# Antibody variants against a bacterial HTH HARE-type domain-containing protein

The target was a bacterial HTH HARE-type domain-containing protein.

Target sequence: MDIKEKSIYAVSLLKEAILEVIKQNPEGIINNEIARLLKLESDFEGNQKNYLSWSVVGLLVNEGKVKYKKVGSRKLYFIG

Starting antibody Fv, numbered sequentially along each chain: VH: QVQLVQSGAEVKKPGASVKVSCKAFGYNFTEGLMQWVRQAPGQGLEWVGWIYLDDGVTNYAQKFQGRVTMTRDTSISTAYMELSRLRSDDTAVYYCARLLLEETYTRIWGQGTMVTVSS VL: DIQMTQSPSSVSASVGDRVTIACRASESNELFTNWYQQRPGKAPQLLIIAADLLQSGVPSRFSGSGSGTDFTLTINSLQPEDFATYYCQQTVVGRWTFGGGTKLEIK

Folding the sequences together gives this model.
Amino acid sequence: MDIKEKSIYAVSLLKEAILEVIKQNPEGIINNEIARLLKLESDFEGNQKNYLSWSVVGLLVNEGKVKYKKVGSRKLYFIG
Amino acid sequence: QVQLVQSGAEVKKPGASVKVSCKAFGYNFTEGLMQWVRQAPGQGLEWVGWIYLDDGVTNYAQKFQGRVTMTRDTSISTAYMELSRLRSDDTAVYYCARLLLEETYTRIWGQGTMVTVSS
Amino acid sequence: DIQMTQSPSSVSASVGDRVTIACRASESNELFTNWYQQRPGKAPQLLIIAADLLQSGVPSRFSGSGSGTDFTLTINSLQPEDFATYYCQQTVVGRWTFGGGTKLEIK
Repeated sequence: MDIKEKSIYAVSLLKEAILEVIKQNPEGIINNEIARLLKLESDFEGNQKNYLSWSVVGLLVNEGKVKYKKVGSRKLYFIG
Repeated sequence: QVQLVQSGAEVKKPGASVKVSCKAFGYNFTEGLMQWVRQAPGQGLEWVGWIYLDDGVTNYAQKFQGRVTMTRDTSISTAYMELSRLRSDDTAVYYCARLLLEETYTRIWGQGTMVTVSS
Repeated sequence: DIQMTQSPSSVSASVGDRVTIACRASESNELFTNWYQQRPGKAPQLLIIAADLLQSGVPSRFSGSGSGTDFTLTINSLQPEDFATYYCQQTVVGRWTFGGGTKLEIK
């Protein structure tokens, strides 16, 4: 598997795991909980918390597989 | 216009089963999940479980695991909760409820179904 | 599962009073802490979601606050229609846990 194929495959696995967690939280889930439940917690320079999972959630939203509703200042994610 | 209408009151003997229905009107039935909650006379609210209306996947409170079965019939927009091996402490009002995500984060409830278990 | 401890179990108050109801969760989950009002013989009605967001049509005399494990519902200037039972609730993986309830009675 070449390096481009590896990156596509890795993102596809993250998408599958994130979709499953969102489906198992049908009343909504925030990104920080997705990261915590999947051991995807990340923090760049102490102020960029959980951007890894958030970026992949964003891909799923753009693909129409995940939707969100704003609740206060937070986004609650749902199966799209 | 969104509404949940439940089946009528039931009187059962210990050891029997009861099946409560919850019919939905005025929205896309298969979107989201249906929650079930009960309330014994003079007591607080107790969660029973949920069913995902699209594919029928369920999640039950530990207390009811093995005695409760939740199903749905999408052709008639109706969810069901069946509780078996009834005992007197299952006497309660049983509610269905669901979350509407459309314009607001709103919960709607059925009117409740009284189930009385007595000898 | 989360355990919810709600206090007090009952409150006696007069029209115009300010009442505060407390709820403590066994785990931090402030985004999923909700409050319900239940009048006798009726289904519960959702008042507040995510600890502090009033549902549409809920009077502004109701407010919620809290973070971490400690949450409160406050009713300013009680009205006759506010005498009911109140429940806090948390949801995790769609699983609901209710507090024991607080019965608000007219003095």

All structures and binding effects described here were predicted by computer rather than measured in a laboratory.

## VH Asp55 to Asn

Asp55, in CDR-H2, formed a salt bridge with target Lys23. Its neutral counterpart Asn ranked worse than the starting design, which remained the template, the best design so far on which each variant was built. The calculation found no reliable placement for this antibody, plausibly because Asn lacked the charge that attracted the lysine.

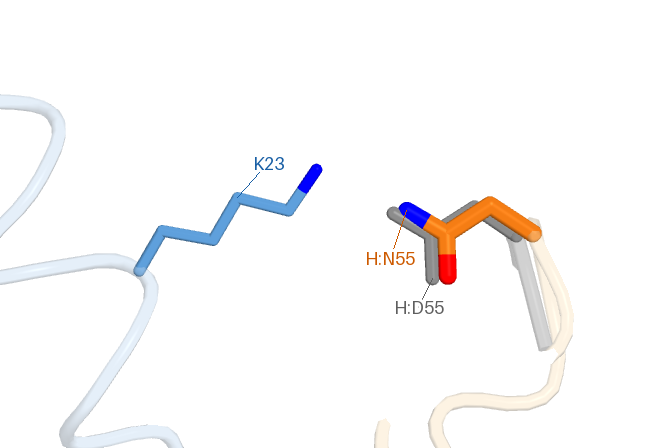
VH Asp55 (gray) to Asn (orange) beside target Lys23 (blue), with the variant laid onto the template's pose. The close-ups each come from a single predicted structure, whose polar contacts are dashed; the description keeps to bonds found in a majority of the models.

## VH Leu99 to Ile

In CDR-H3, Leu99 rested against target Glu27. Substitution with Ile was predicted to diminish binding, and no dependable model of the complex emerged. Ile is the same size as Leu but branches closer to the backbone, so shape may have been the problem.

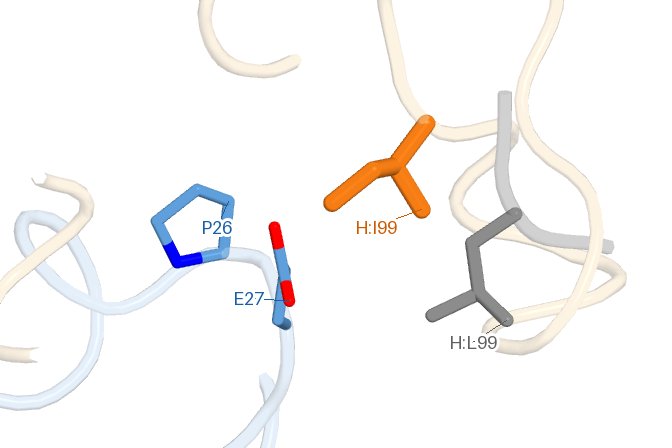
VH Leu99 to Ile, with target Pro26 and Glu27.

## VH Thr104 to His

Thr104, also in CDR-H3, only grazed target Lys69. Putting His there was computed to be unfavorable. The bound arrangement was uncertain, though a bulky ring may have been hard to accommodate at this point in the loop.

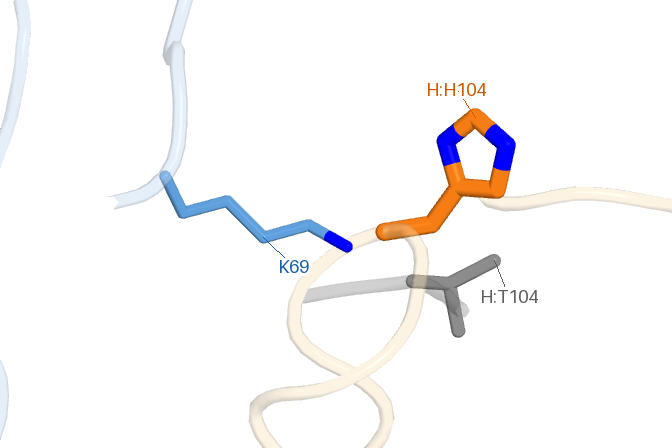
VH Thr104 to His near target Lys69.

## VH Glu31 to Ile

Glu31 in CDR-H1 made a salt bridge with target Lys67. The calculation disfavored its replacement with Ile and could not settle on a binding geometry. A hydrophobic side chain was probably a poor partner for the lysine's charged tip.

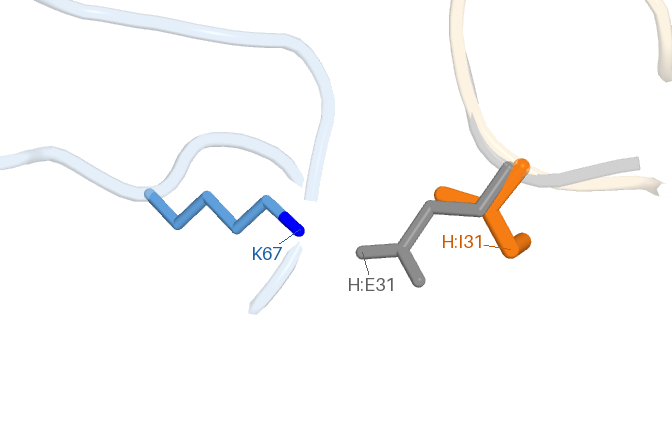
VH Glu31 to Ile beside target Lys67, with the variant superimposed on the template's pose.

## VH Tyr52 to Phe

Tyr52 in CDR-H2 lay against target Lys23 and Pro26, and changing it to Phe removed its hydroxyl. This variant ranked worse, with no trustworthy complex to inspect. The result suggested that the hydroxyl contributed something the ring alone could not.

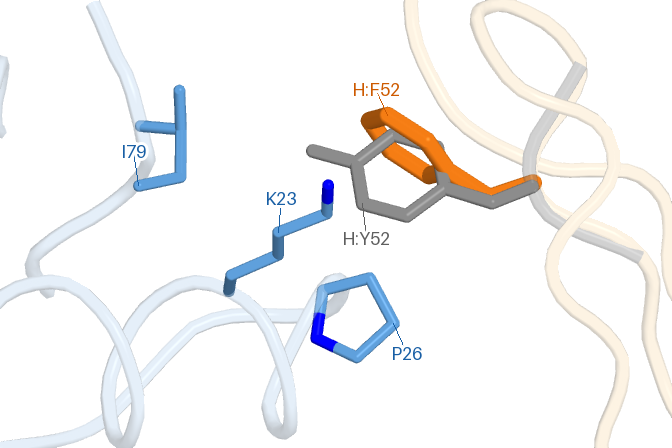
VH Tyr52 to Phe with target Lys23, Pro26 and Ile79, the variant laid onto the template's pose.

## VH Thr104 to Gly

This substitution removed the CDR-H3 side chain that brushed target Lys69. It was predicted to boost binding, and the variant became the template.

Gly104 still only skimmed Lys69. Elsewhere, VH Leu99 lost its packing against target Glu27, and VL Val93 lost a backbone hydrogen bond to target Asn25, so the contacts did not explain the gain. Given the result with His, the loop may have preferred less bulk or a backbone shape that Gly adopts easily.

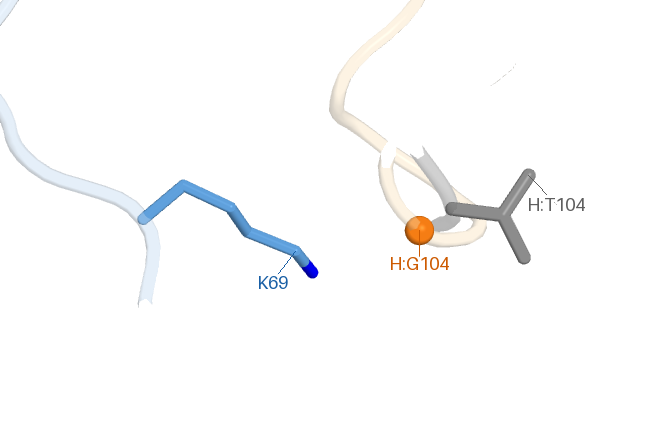
VH Thr104 to Gly near target Lys69.

## VL Val93 to Pro

Val93 in CDR-L3 now made only glancing contact with target Gln24 and Asn25. Pro in its place was favored by the calculation and joined VH Gly104 in the template.

Pro93 itself hardly touched Asn25, but neighboring VL Gly94 gained a backbone hydrogen bond to that residue, while VH Tyr105 lost its packing against target Phe78. Proline restricts the backbone and may have held the loop in a shape suited to the new bond.

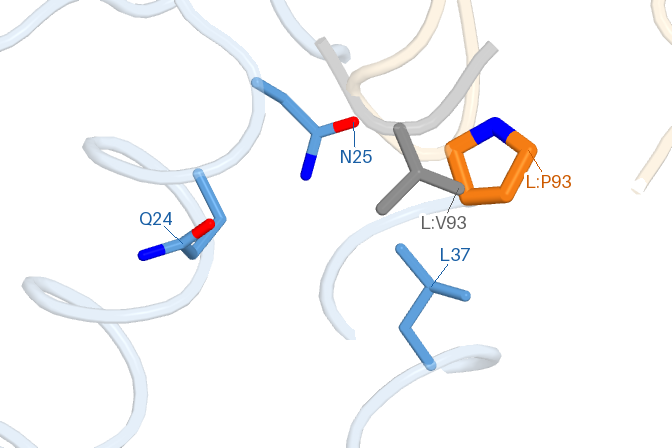
VL Val93 to Pro, with target Gln24, Asn25 and Leu37.

## VH Leu99 to Ile on the updated template

Ile was tried again at this CDR-H3 position, where Leu99 once more leaned on target Glu27. Here it ranked far worse than the template.

Ile99 kept the contact, VL Glu30 gained a salt bridge with target Arg74, and VL Trp96 gained a hydrogen bond to target Glu27. None of that accounted for the drop. With Ile disfavored in both backgrounds, its branch near the backbone may have strained the loop.

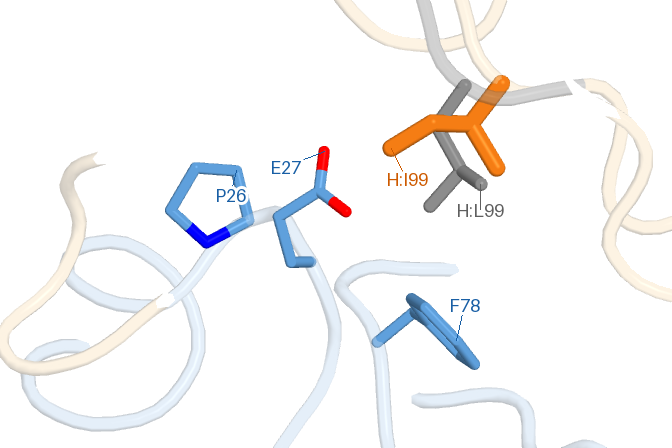
VH Leu99 to Ile, with target Pro26, Glu27 and Phe78.

## VH Tyr105 to Trp

Tyr105 in CDR-H3 hydrogen-bonded to the backbone of target Glu27 and sat against target Leu76. The larger Trp was expected to hurt binding and was not kept.

Trp105 traded those contacts for packing against target Phe78. VH Gln35 also lost its hydrogen bond to target Glu27, VH Tyr52 its packing with target Pro26, and VL Ile49 its packing with target Val71. The bigger ring probably could not reproduce the tyrosine's bond and shifted the surrounding interface.

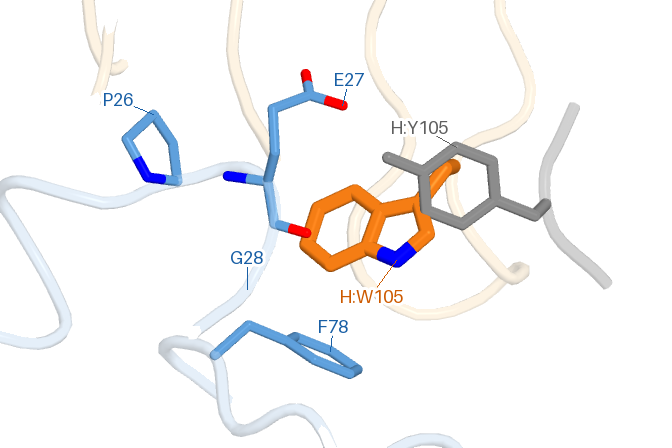
VH Tyr105 to Trp with target Pro26, Glu27, Gly28 and Phe78, the template laid onto the variant's pose.

## VL Phe32 to Glu

Phe32 in CDR-L1 covered target Gly28, Ile29 and Leu76. Exchanging it for Glu was computed to be strongly unfavorable.

Glu32 made only faint contact with target Val71, Arg74 and Leu76, and VL Leu31 no longer packed against target Ile30. This largely nonpolar patch likely suited a flat ring much better than a carboxylate, even with an arginine nearby.

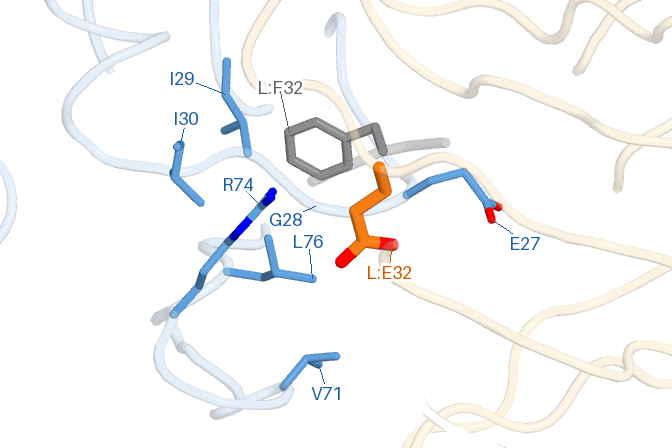
VL Phe32 to Glu among target residues including Gly28, Ile29, Ile30, Val71, Arg74 and Leu76.

## VH Arg107 to Glu

Arg107 in CDR-H3 formed a salt bridge with target Glu27, and substitution with Glu reversed its charge. The change was predicted to diminish binding sharply. No credible complex was obtained, but the likely cause was repulsion between acidic side chains where there had been attraction.

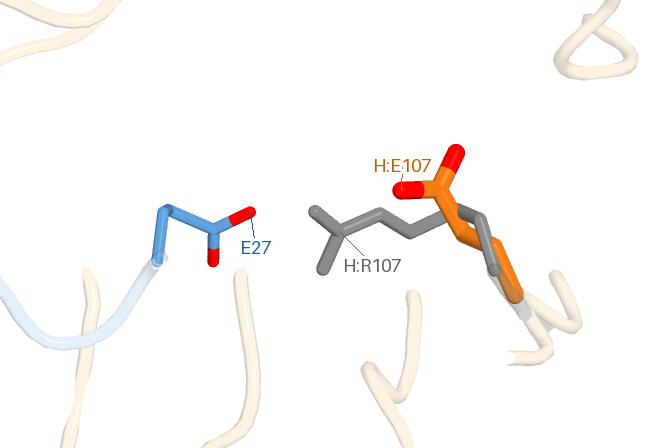
VH Arg107 to Glu beside target Glu27, with the variant superimposed on the template's pose.

## VH Tyr52 to Leu

In this template, Tyr52 of CDR-H2 hydrogen-bonded to the backbone of target Lys23 as well as resting on Lys23 and Pro26. The Leu variant ranked far worse.

Leu52 retained only the Pro26 contact. VH Leu33 and Gln35 gained packing against target Glu27, but packing was lost between VH Val57 and target Lys23, VL Phe32 and target Gly28, and VL Thr91 and target Glu27. Together with the Phe result, this suggested that both the ring and the hydroxyl mattered.

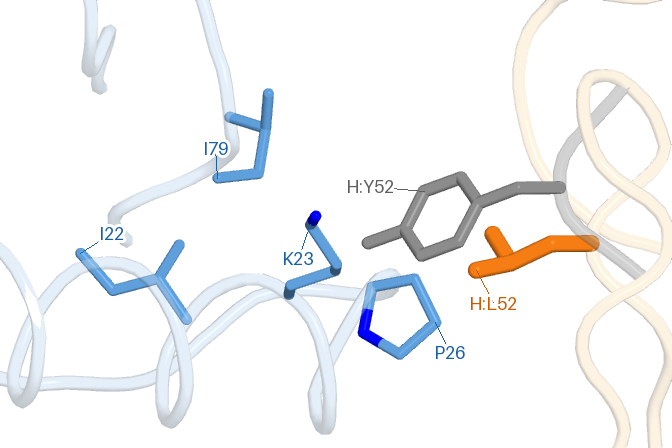
VH Tyr52 to Leu, with target Ile22, Lys23, Pro26 and Ile79.

## VH Trp50 to Leu

Trp50 in CDR-H2 lay across target Gln24 and Pro26. The calculation heavily disfavored Leu here and left the antibody's position unresolved. Proline often packs well against aromatic faces, and the smaller, branched Leu probably offered no equivalent surface.

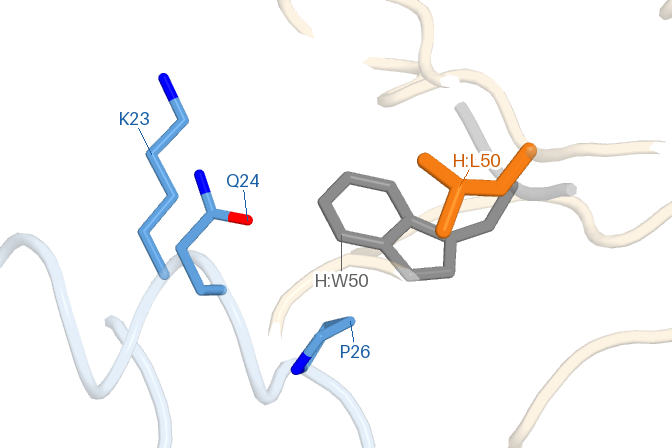
VH Trp50 to Leu, with target Lys23, Gln24 and Pro26.

## VL Asp52 to Tyr

Asp52 in CDR-L2 had no consistent contact with the target. Changing it to Tyr was expected to hurt binding.

Tyr52 found no lasting partner either, and VL Ile49 lost its packing against target Val71. The effect may have been indirect, with the large ring disturbing its own loop.

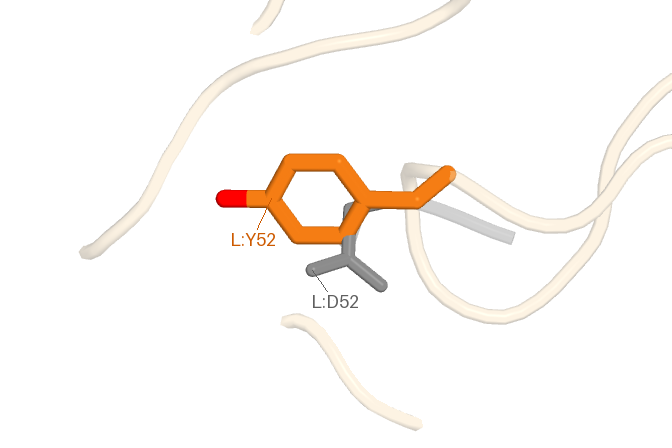
VL Asp52 to Tyr, with no target residue close enough to be drawn.

## VH Trp50 to Tyr

This variant placed a smaller aromatic residue where Trp50 of CDR-H2 met target Gln24 and Pro26. It was computed to be highly unfavorable and yielded no convincing bound structure. Since neither Leu nor Tyr could stand in, the position seemed to need the breadth of tryptophan's fused rings.

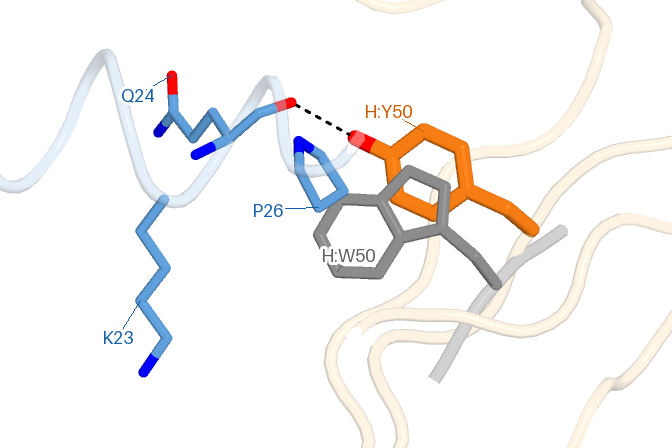
VH Trp50 to Tyr, with target Lys23, Gln24 and Pro26.

## VH Leu33 to Tyr

Leu33 in CDR-H1 sat against target Pro26. Replacing it with Tyr was expected to help binding, and the substitution was carried forward.

Tyr33 kept that contact, packed against target Lys23 and hydrogen-bonded to its backbone. VH Tyr52 gave up its own bond to that backbone and its Pro26 contact while gaining packing against target Ile79, and VH Tyr105 lost its packing with target Leu76. The longer side chain probably helped by covering the proline and reaching the backbone at once.

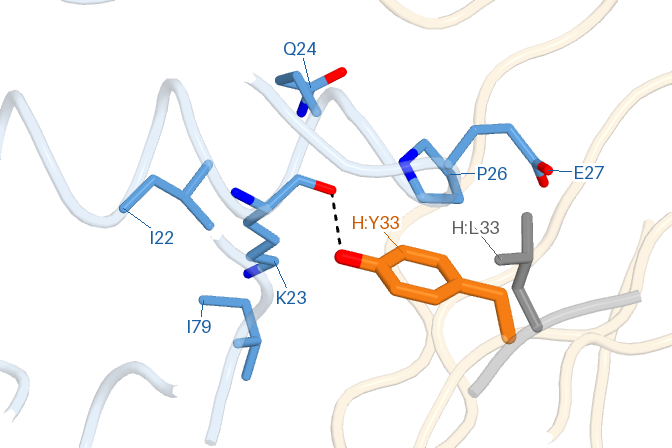
VH Leu33 to Tyr among target residues including Lys23, Pro26 and Ile79.

## VH Leu33 to Tyr, VH Thr104 to Gly and VL Val93 to Pro together

The best design overall combined these three substitutions. It ranked far better than the start, and its interface was predicted with moderate confidence.

Final sequences: VH: QVQLVQSGAEVKKPGASVKVSCKAFGYNFTEGYMQWVRQAPGQGLEWVGWIYLDDGVTNYAQKFQGRVTMTRDTSISTAYMELSRLRSDDTAVYYCARLLLEEGYTRIWGQGTMVTVSS VL: DIQMTQSPSSVSASVGDRVTIACRASESNELFTNWYQQRPGKAPQLLIIAADLLQSGVPSRFSGSGSGTDFTLTINSLQPEDFATYYCQQTVPGRWTFGGGTKLEIK

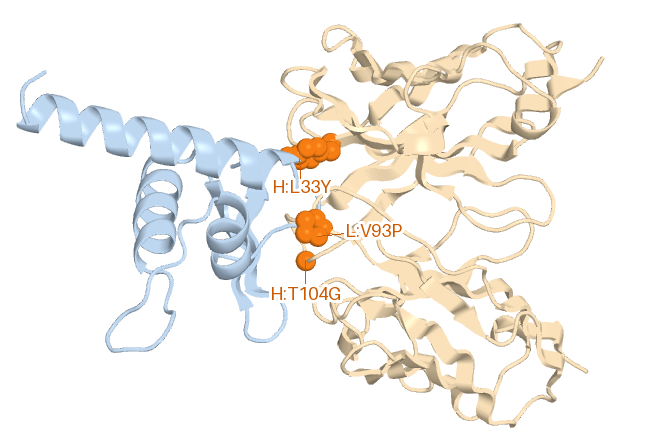
The whole final complex, with the target in pale blue, the antibody in pale orange and the side chains that differ from the start as orange spheres.

## What this target wants from a binder

The predictions favored an interface centered on the target stretch from Lys23 to Gly28, where a helix gives way to a loop. Target Glu27 called for a positive charge at VH Arg107, with hydrogen bonds from VH Gln35, VH Tyr105 and VL Trp96. Target Lys23, Gln24 and Pro26 suited aromatic partners, namely Tyr at VH 33 and 52 and Trp at VH 50, along with an acid at VH 55 for the lysine. The patch around target Gly28 and Leu76 suited the nonpolar ring of VL Phe32.

Loop shape also appeared to count, since Gly at VH 104 and Pro at VL 93 were favored despite making little contact themselves.

The calculations argued against neutralizing or reversing charges that face opposite charges, shrinking the aromatics at VH 50 and 52, and putting an acid at VL 32. They also disfavored Ile at VH 99 and the bulkier residues tried at VH 104, VH 105 and VL 52. Even substitutions as conservative as Leu to Ile or Tyr to Phe carried a predicted cost.